Engineer: How does a nanobody cover a helical patch of valines, leucines and aromatic rings while also satisfying a glutamate and an arginine? That is the problem posed by this site on a DUF721 domain-containing protein from Actinomycetota.

Target sequence: MTPWQPDPPPDPGPRRLDESLDRLARGIGGPSATALGGVFTRWAEVVGEQVAAHATPLSLASGKLVVSVDHPTWATELRYLQSVVLGRLDEAVGQGVVRSLEVRVRPR

Starting nanobody: DVQLQASGGGSVQAGGSLRLSCVASQNIVIGFLVGWYRQVPGSQRERVALIMGDIKKDAGSVEGRFTISRDNAKNSIYLQMNNLKPEDSAVYYCRAFGSGEYWGQGTQVTVSS

A model of the two together, with the target as the first chain:
């Protein structure tokens, strides 16, 4: 064990997924690969395989999950279901990892 | 092509219950966004209850009185409607949305006071 330190370094493990502003300031611009990978792994289970074929997670930064859809109808339905989707994501990939959902319609 | 057949509507007194059924011609309840909608003449169709993956959500207007479910083995979607009110009177439509969008023909629910 190292001697006393003035401040602990940023946590490298699960606590980096907490909503600490101090940790977010050090990670500006970069999504956690583990957190986004967790969302990709569980996305089809959360929304169903047909929905997942038309709605793709793009990025996760500062708790905001950006999802691209290929039709405006998917955006309408996902926005309607947003709070329940976020609740299921809390169960699937960890409490507070995804705090908001932004849905973008992919240009055709 | 996918076809949806809705049934189970009818007349009931306020406080009563009905169970709506929607049978799909293909195995669409797995993976699709599925649900029930209703429409009163002169109004737009409104959401009643949806299933997406493991997620269910009811419209606030139904006040937790309705339960949506699905049976993948029977390619069916159900709506259990309890404590019915005259305001629930409408034509009820089932919907499946995935690689295409499909609607049932509708089933009339009439709730008398």
């Amino acid at each position: 064990m190292t001697p006393w330190q003035p401040d602990p370094p940023p946590d490298p493990g699960p606590r980096r997924l907490d909503e600490s502003l101090d940790r977010l300031a050090r990670g500006i611009g970069g999504p956690s690969a583990t957190a986004l990978g967790g969302v990709f792994t569980r996305w089809a289970e959360v929304v169903g395989e047909q929905v997942a074929a038309h709605a793709t997670p793009l990025s996760l930064a500062s708790g905001k999950l950006v999802v691209s859809v290929d039709h405006p109808t998917w955006a309408t339905e996902l926005r309607y279901l947003q709070s329940v989707v976020l609740g299921r994501l809390d169960e699937a990939v960890g409490q507070g990892v995804v705090r908001s959902l932004e849905v973008r319609v992919r240009p055709r | 092509d996918v076809q949806l057949q809705a049934s189970g509507g009818g007349s009931v007194q306020a406080g009563g219950s009905l169970r709506l059924s929607c049978v799909a011609s293909q195995n669409i309840v797995i993976g699709f966004l599925v649900g029930w909608y209703r429409q009163v003449p002169g109004s737009q169709r409104e959401r009643v209850a949806l299933i997406m993956g493991d997620i269910k959500k009811d419209a606030g207007s139904v006040e937790g009185r309705f339960t949506i479910s699905r049976d993948n083995a029977k390619n069916s979607i159900y709506l259990q409607m309890n404590n019915l009110k005259p305001e629930d009177s409408a034509v009820y439509y089932c919907r499946a949305f995935g690689s295409g969008e499909y609607w049932g023909q509708g089933t009339q629910v009439t709730v008398s006071s």

Analyst: The structures, and each verdict on whether a swap helps, harms or preserves binding, are computed rather than measured. Numbering is sequential along each chain, without an antibody scheme. At the start, binder Leu50, Met52 and Ile55 in CDR2 cover a hydrophobic surface including target Val47, Leu81 and Val84. Binder Leu33 and Phe97 meet target Trp74. Binder Arg47 and Arg95 form salt bridges with target Glu77, and binder Asp54 pairs with target Arg88.

Engineer: What happens with G31P and F97N?

Analyst: The pair is predicted to weaken binding. In CDR1, proline loses the backbone hydrogen bond that glycine makes with target Gln50. In CDR3, the small, polar asparagine only grazes target Thr73 and Trp74, where the phenyl ring rested. Either loss could matter.

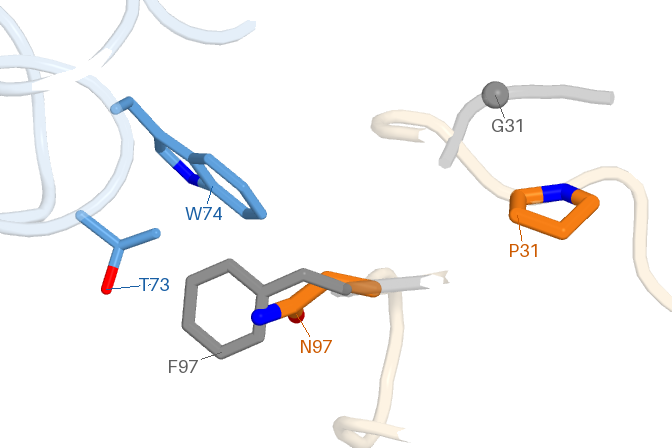
G31P and F97N near target Thr73 and Trp74, with old side chains gray, new ones orange and target residues blue. These views use one predicted model apiece and draw its polar contacts as dashes; the text counts only contacts that most of the models share.

Engineer: And L50F with D54N, both in CDR2?

Analyst: This mutant is predicted to bind far more weakly than the start. Phe50 adds contact with target Glu77, but neutral Asn54 trades the salt bridge to target Arg88 for hydrogen bonds, and backbone bonds to target Val46, Val47 and Gln50 disappear. The bulkier ring may disturb how the loop sits.

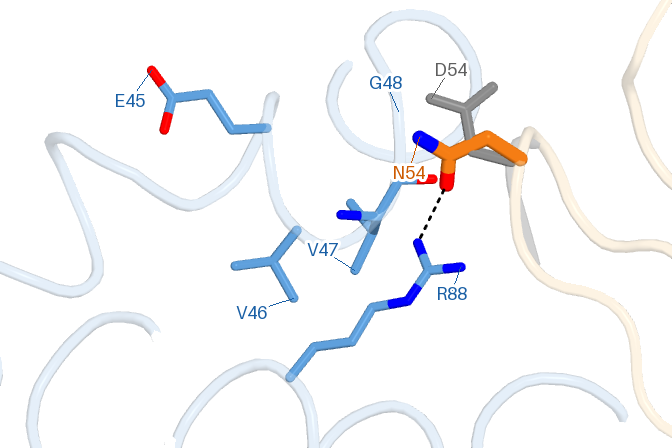
D54N beside target Glu45, Val46 and Arg88.

Engineer: What about I55L, R95V and G98L?

Analyst: They are far inferior by the score. The binder shifts, and its Leu55 gains target Leu81 but leaves Val46, Val84 and Val85. In CDR3, valine cannot replace arginine's salt bridge to target Glu77, and Leu98 finds no lasting partner.

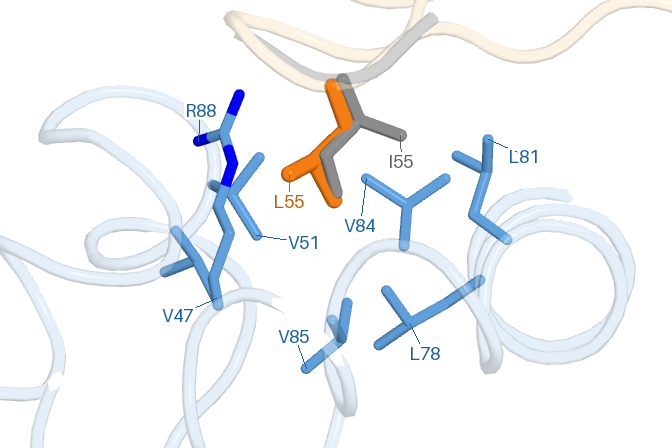
I55L among target Leu81, Val84, Val85 and Arg88.

Engineer: How do G53M and F97H fare?

Analyst: They are predicted to weaken binding greatly. Binder His97 keeps the ring's contacts with target Thr73 and Trp74. Met53 in CDR2 lies against target Val47, Gly48 and Arg88, but backbone bonds to target Val46 and Val47 go, suggesting that the loop must rearrange to house a side chain here.

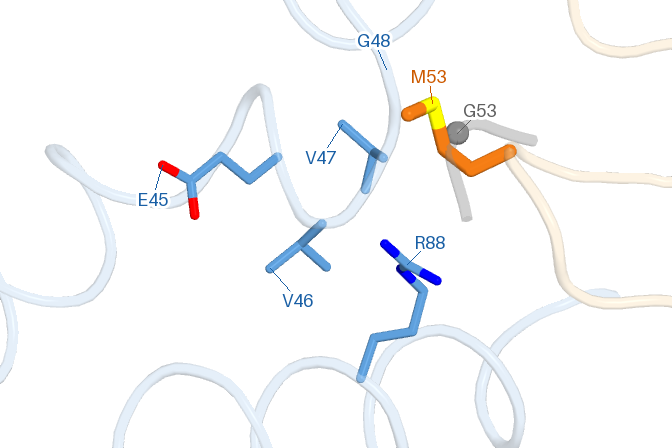
G53M beside target Val47, Gly48 and Arg88.

Engineer: Suppose L50F comes with F97Y?

Analyst: That mutant is far inferior by the score. Both swaps enlarge side chains at the interface, one facing target Tyr80 and Leu81, the other Thr73 and Trp74. Crowding is possible, but the predicted placement is too uncertain to show new contacts.

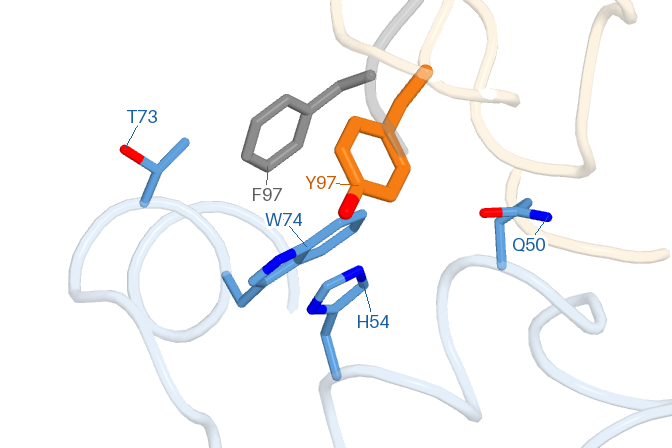
F97Y laid onto the starting pose, near target Thr73 and Trp74.

Engineer: What do V29I and G31A do in CDR1?

Analyst: Binding is predicted to be much weaker. Neither new residue holds a contact with the target. The bond from binder Gly31 to target Gln50 goes, as do CDR2's backbone bonds to target Val46 and Val47, so the effect may be indirect.

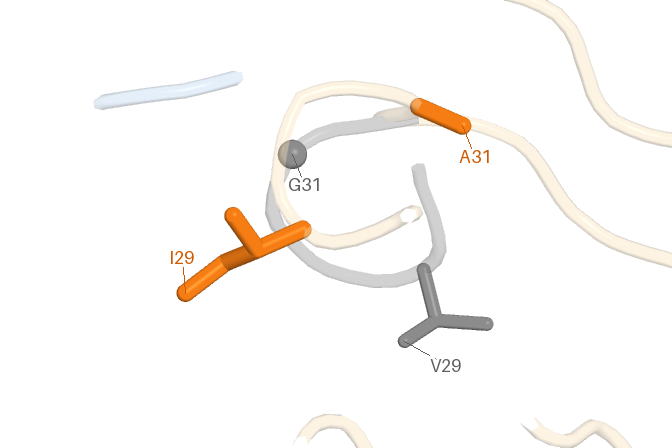
V29I and G31A, with no target residue near enough to draw.

Engineer: And I55M with K56I in CDR2?

Analyst: These are predicted to strengthen binding, and both carry forward in the best design so far. Met55 gives up target Val46 but reaches Val47, Val51 and Leu81 while keeping Val84, Val85 and Arg88. Its flexible, unbranched chain plausibly fits this hydrophobic surface better. Ile56, like the lysine, only brushes the target, though its share cannot be separated. The pose shifts too: binder Tyr37 hydrogen-bonds to target Glu77 and binder Met52 reaches target Trp74, while backbone bonds to target Val47 and Gln50 are lost, so those are evidently dispensable here.

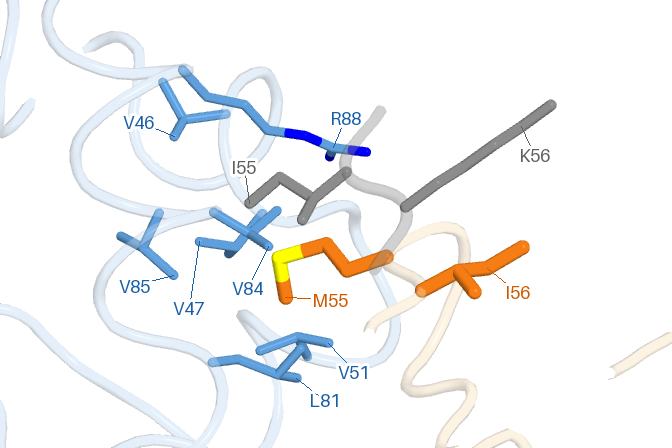
I55M and K56I by target Val47, Val51, Leu81 and Val84.

Engineer: From that design, what about L50K and D54Q?

Analyst: They are predicted to weaken binding severely, and no reliable complex emerges. Lysine puts a charge where leucine met target Tyr80 and Leu81, a cost that nearby Glu77 may not repay. Glutamine removes the charge paired with target Arg88.

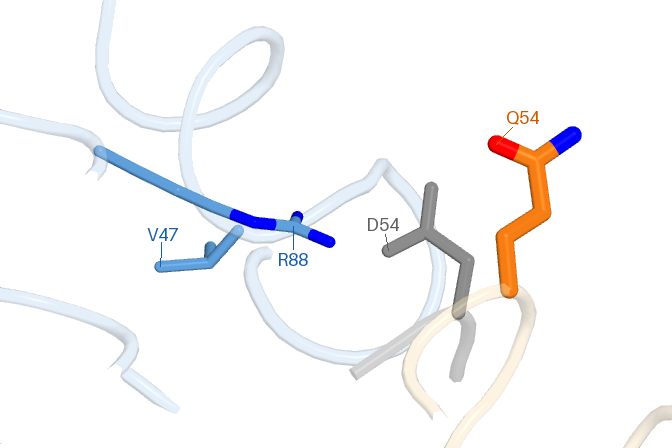
D54Q laid onto the earlier pose, beside target Val47 and Arg88.

Engineer: How about G53L, R95H and F97Y?

Analyst: By the score, this mutant is far inferior. Leu53 gains contact with target Val47 and Gly48, and Tyr97 hydrogen-bonds to target Trp74. But His95 loses the salt bridge to target Glu77, and binder Met52 leaves target Trp74, Glu77 and Leu78. The gains apparently cannot offset those losses.

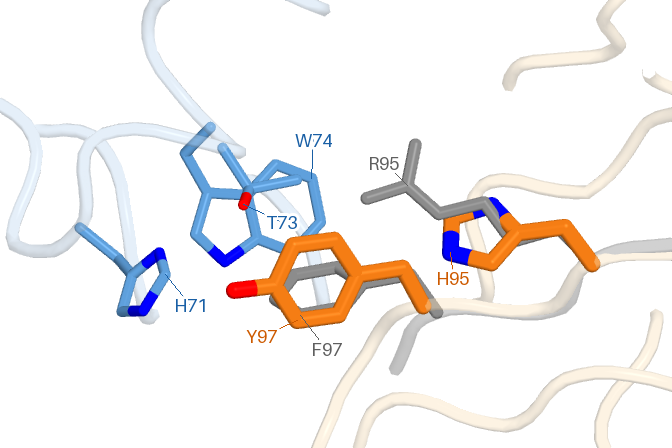
R95H and F97Y with target His71, Thr73 and Trp74.

Engineer: What comes of F32M and K57M?

Analyst: The mutant is predicted to bind much more weakly. In CDR1, Phe32 covers target Gln50, His54 and Trp74, whereas methionine settles on none of them. In CDR2, Met57 still lies against target Tyr80 and Leu81 but lacks the amino group to hydrogen-bond with Tyr80's backbone.

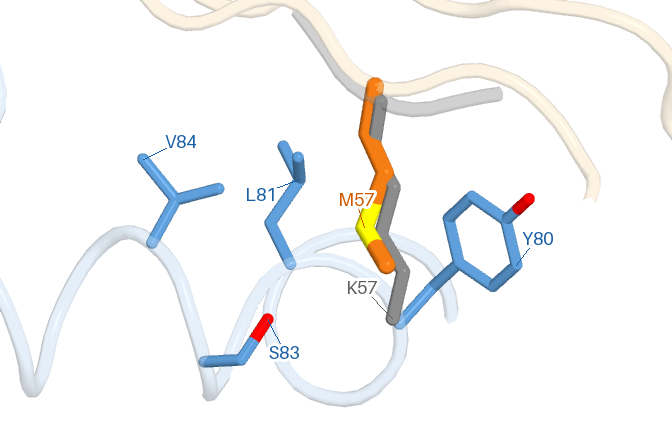
K57M beside target Tyr80, Leu81 and Val84.

Engineer: And F32L, L50Y and F97G together?

Analyst: They are far inferior by the score, with no trustworthy pose to interpret. Glycine removes the ring that met target His71, Thr73 and Trp74, and tyrosine may be too large for leucine's place by target Tyr80. No single swap can be blamed.

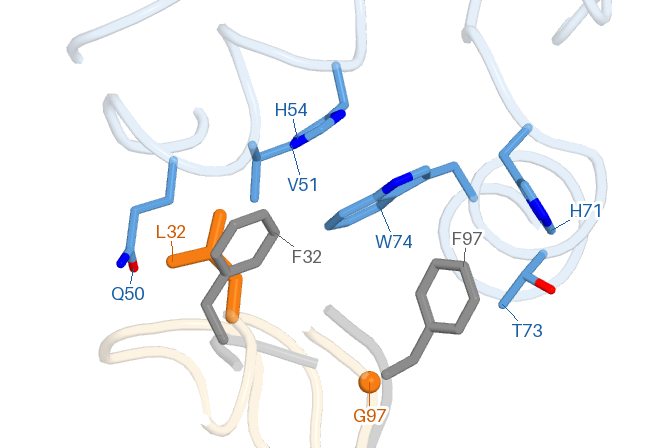
F32L and F97G laid onto the earlier pose, near target Gln50, His54 and Trp74.

Engineer: What about G53V and A59V in CDR2?

Analyst: These are predicted to weaken binding sharply. Val53 touches target Val47, but the pose moves and binder Met52 leaves target Trp74 and Glu77. Val59 loses alanine's backbone hydrogen bond to target Tyr80. Once more, a side chain at binder position 53 accompanies a repacked Met52.

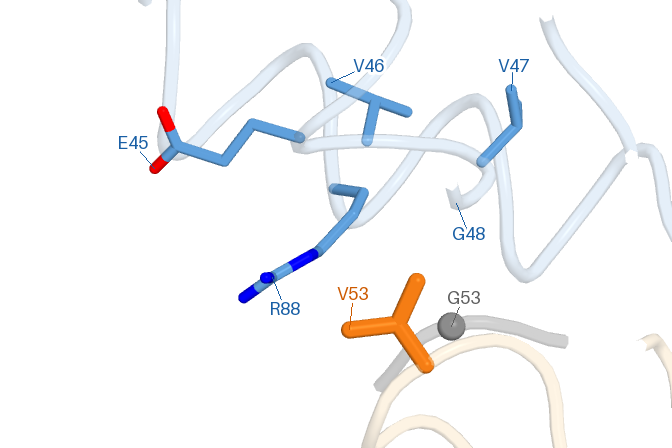
G53V near target Val46, Val47 and Gly48.

Engineer: How do M55F, A59S and F97D compare?

Analyst: They are far inferior to the best design so far by the score. The rigid Phe55 keeps most of methionine's partners but misses target Leu81. Ser59 loses the bond to target Tyr80, and charged Asp97 hardly reaches target Thr73 and Trp74, where the ring packed.

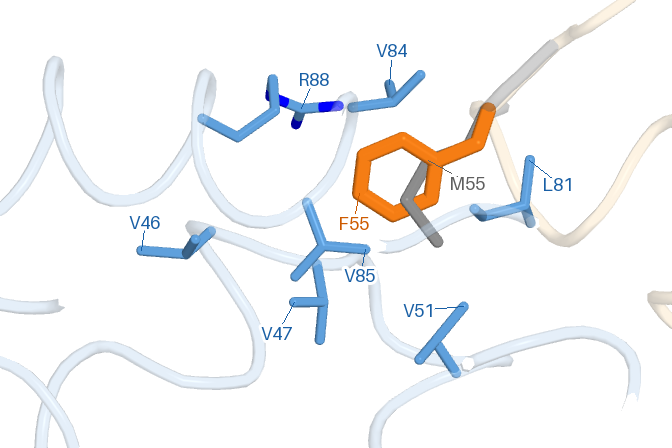
M55F among target Val47, Val51, Leu81 and Val85.

Engineer: And M55F paired with F32Y?

Analyst: Predicted binding is again much weaker. Phe55 loses target Val51 and Leu81, while Tyr32 leaves target His54 and Trp74 and only skims Gln50. Both mutants with Phe55 miss that leucine, hinting that a ring follows this surface less well than methionine does.

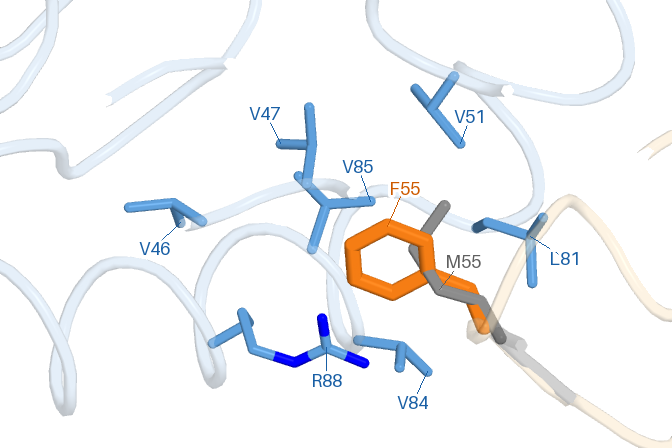
M55F with target Val51, Leu81, Val84 and Arg88.

Engineer: What of L50A, D58G and R95K?

Analyst: This set is predicted to weaken binding greatly. Lys95 preserves the salt bridge to target Glu77. However, the short Ala50 keeps only target Tyr80, losing Glu77 and Leu81, and Gly58 drops a backbone bond to that tyrosine. Thinner CDR2 packing is a plausible cause.

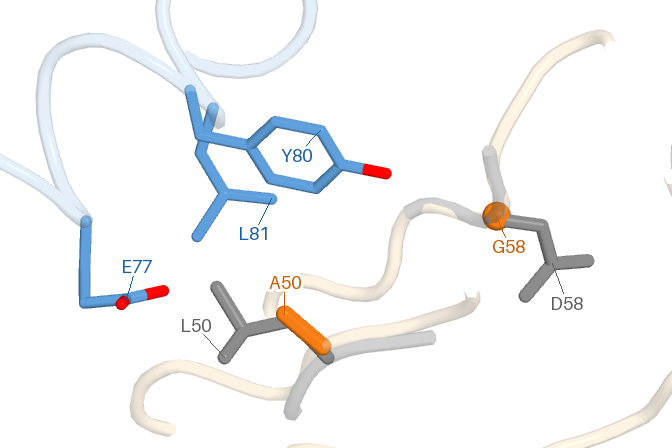
L50A and D58G by target Glu77, Tyr80 and Leu81.

Engineer: What happens with F32L and F97N?

Analyst: The mutant is predicted to bind more tightly and becomes the best design so far. Leu32 retains target Gln50, His54 and Trp74 and adds Val51, perhaps because a compact, branched chain nestles closer. Asn97 keeps only target Trp74, and hydrogen bonds from binder Tyr37 and Ala59 disappear, so the contacts explain the gain only partly. Each swap also appears in an earlier losing mutant, which shows why a group's verdict cannot be assigned to each member.

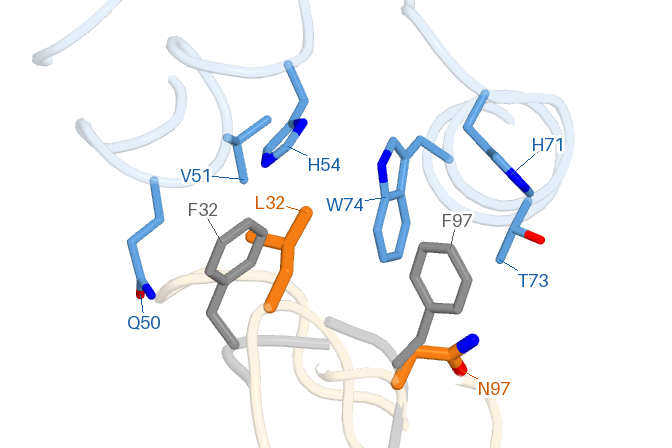
F32L and F97N near target Gln50, Val51, His54 and Trp74.

Engineer: With those in place, what do D54T and N97R do?

Analyst: Predicted binding is about unchanged, so neither is kept. Thr54 replaces the salt bridge to target Arg88 with a hydrogen bond and retains the backbone bond. Arg97 adds target Thr73 and a hydrogen bond to His71. Gains and losses may cancel.

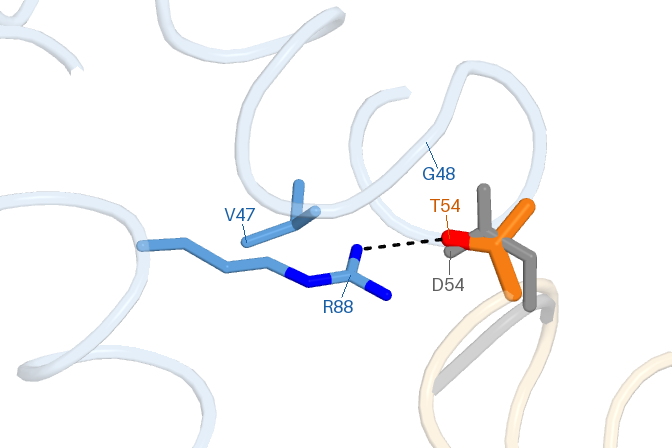
D54T beside target Val47, Gly48 and Arg88.

Engineer: And L33F, L50R and D54E?

Analyst: That combination is far inferior by the score, and its docking is too uncertain to read. Glutamate keeps the charge facing target Arg88, but the two binder leucines around target Glu77 become a larger ring and a long cation, which may fit poorly.

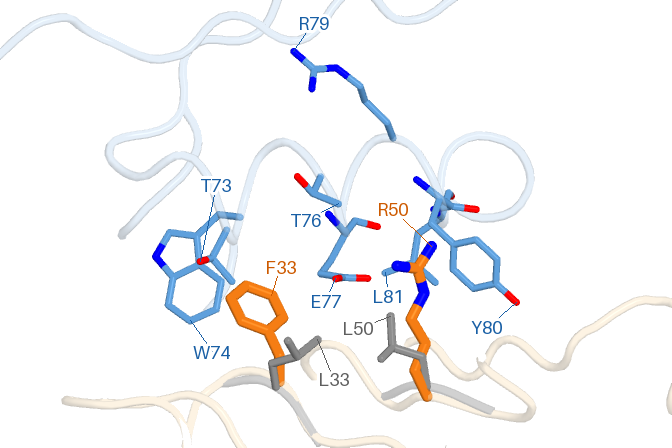
L33F and L50R laid onto the earlier pose, by target Trp74, Glu77 and Tyr80.

Engineer: How about I30N, G31P and D58E?

Analyst: This mutant is superior by the score, and all three swaps are kept. In CDR1, Asn30 makes a backbone hydrogen bond to target Gln50, where isoleucine had no stable contact. Pro31 only grazes that glutamine but might steady the loop in this setting, although G31P also features in a losing pair on the starting design. In CDR2, Glu58 scarcely meets target Tyr80, like the aspartate before it.

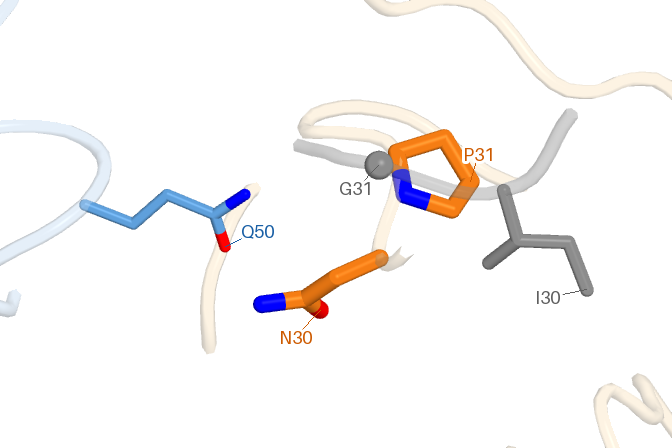
I30N and G31P beside target Gln50.

Engineer: Which design is best overall?

Analyst: The one carrying I30N, G31P, F32L, I55M, K56I, D58E and F97N. It is predicted to bind far more tightly than the start, with a confidently modelled interface.

Its sequence: DVQLQASGGGSVQAGGSLRLSCVASQNIVNPLLVGWYRQVPGSQRERVALIMGDMIKEAGSVEGRFTISRDNAKNSIYLQMNNLKPEDSAVYYCRANGSGEYWGQGTQVTVSS

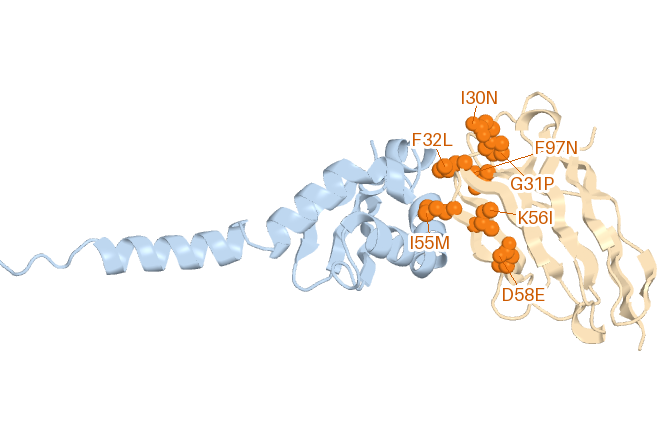
The final complex, with the target pale blue, the binder pale orange and side chains that differ from the start as orange spheres.

Engineer: So what does this target want from a binder?

Analyst: The predictions favor medium-sized, nonaromatic hydrophobic side chains at the core. Binder Leu32 and Leu33 sit by target Trp74, binder Leu50 and Met52 by target Leu81, and binder Met55 across the target's valines. Polar partners surround them: binder Arg47 and Arg95 for target Glu77, binder Lys57 for the backbone of target Tyr80, and binder Asn30 for target Gln50. Binder Asp54 serves target Arg88, though a neutral hydrogen bonder may suffice, and binder position 97 need not be aromatic.

Since the swaps come in groups, the cautions are inferences. On the binder, the predictions disfavor rings, charges or alanine at 50, added bulk at Gly53, phenylalanine at 55 and replacement of Arg95.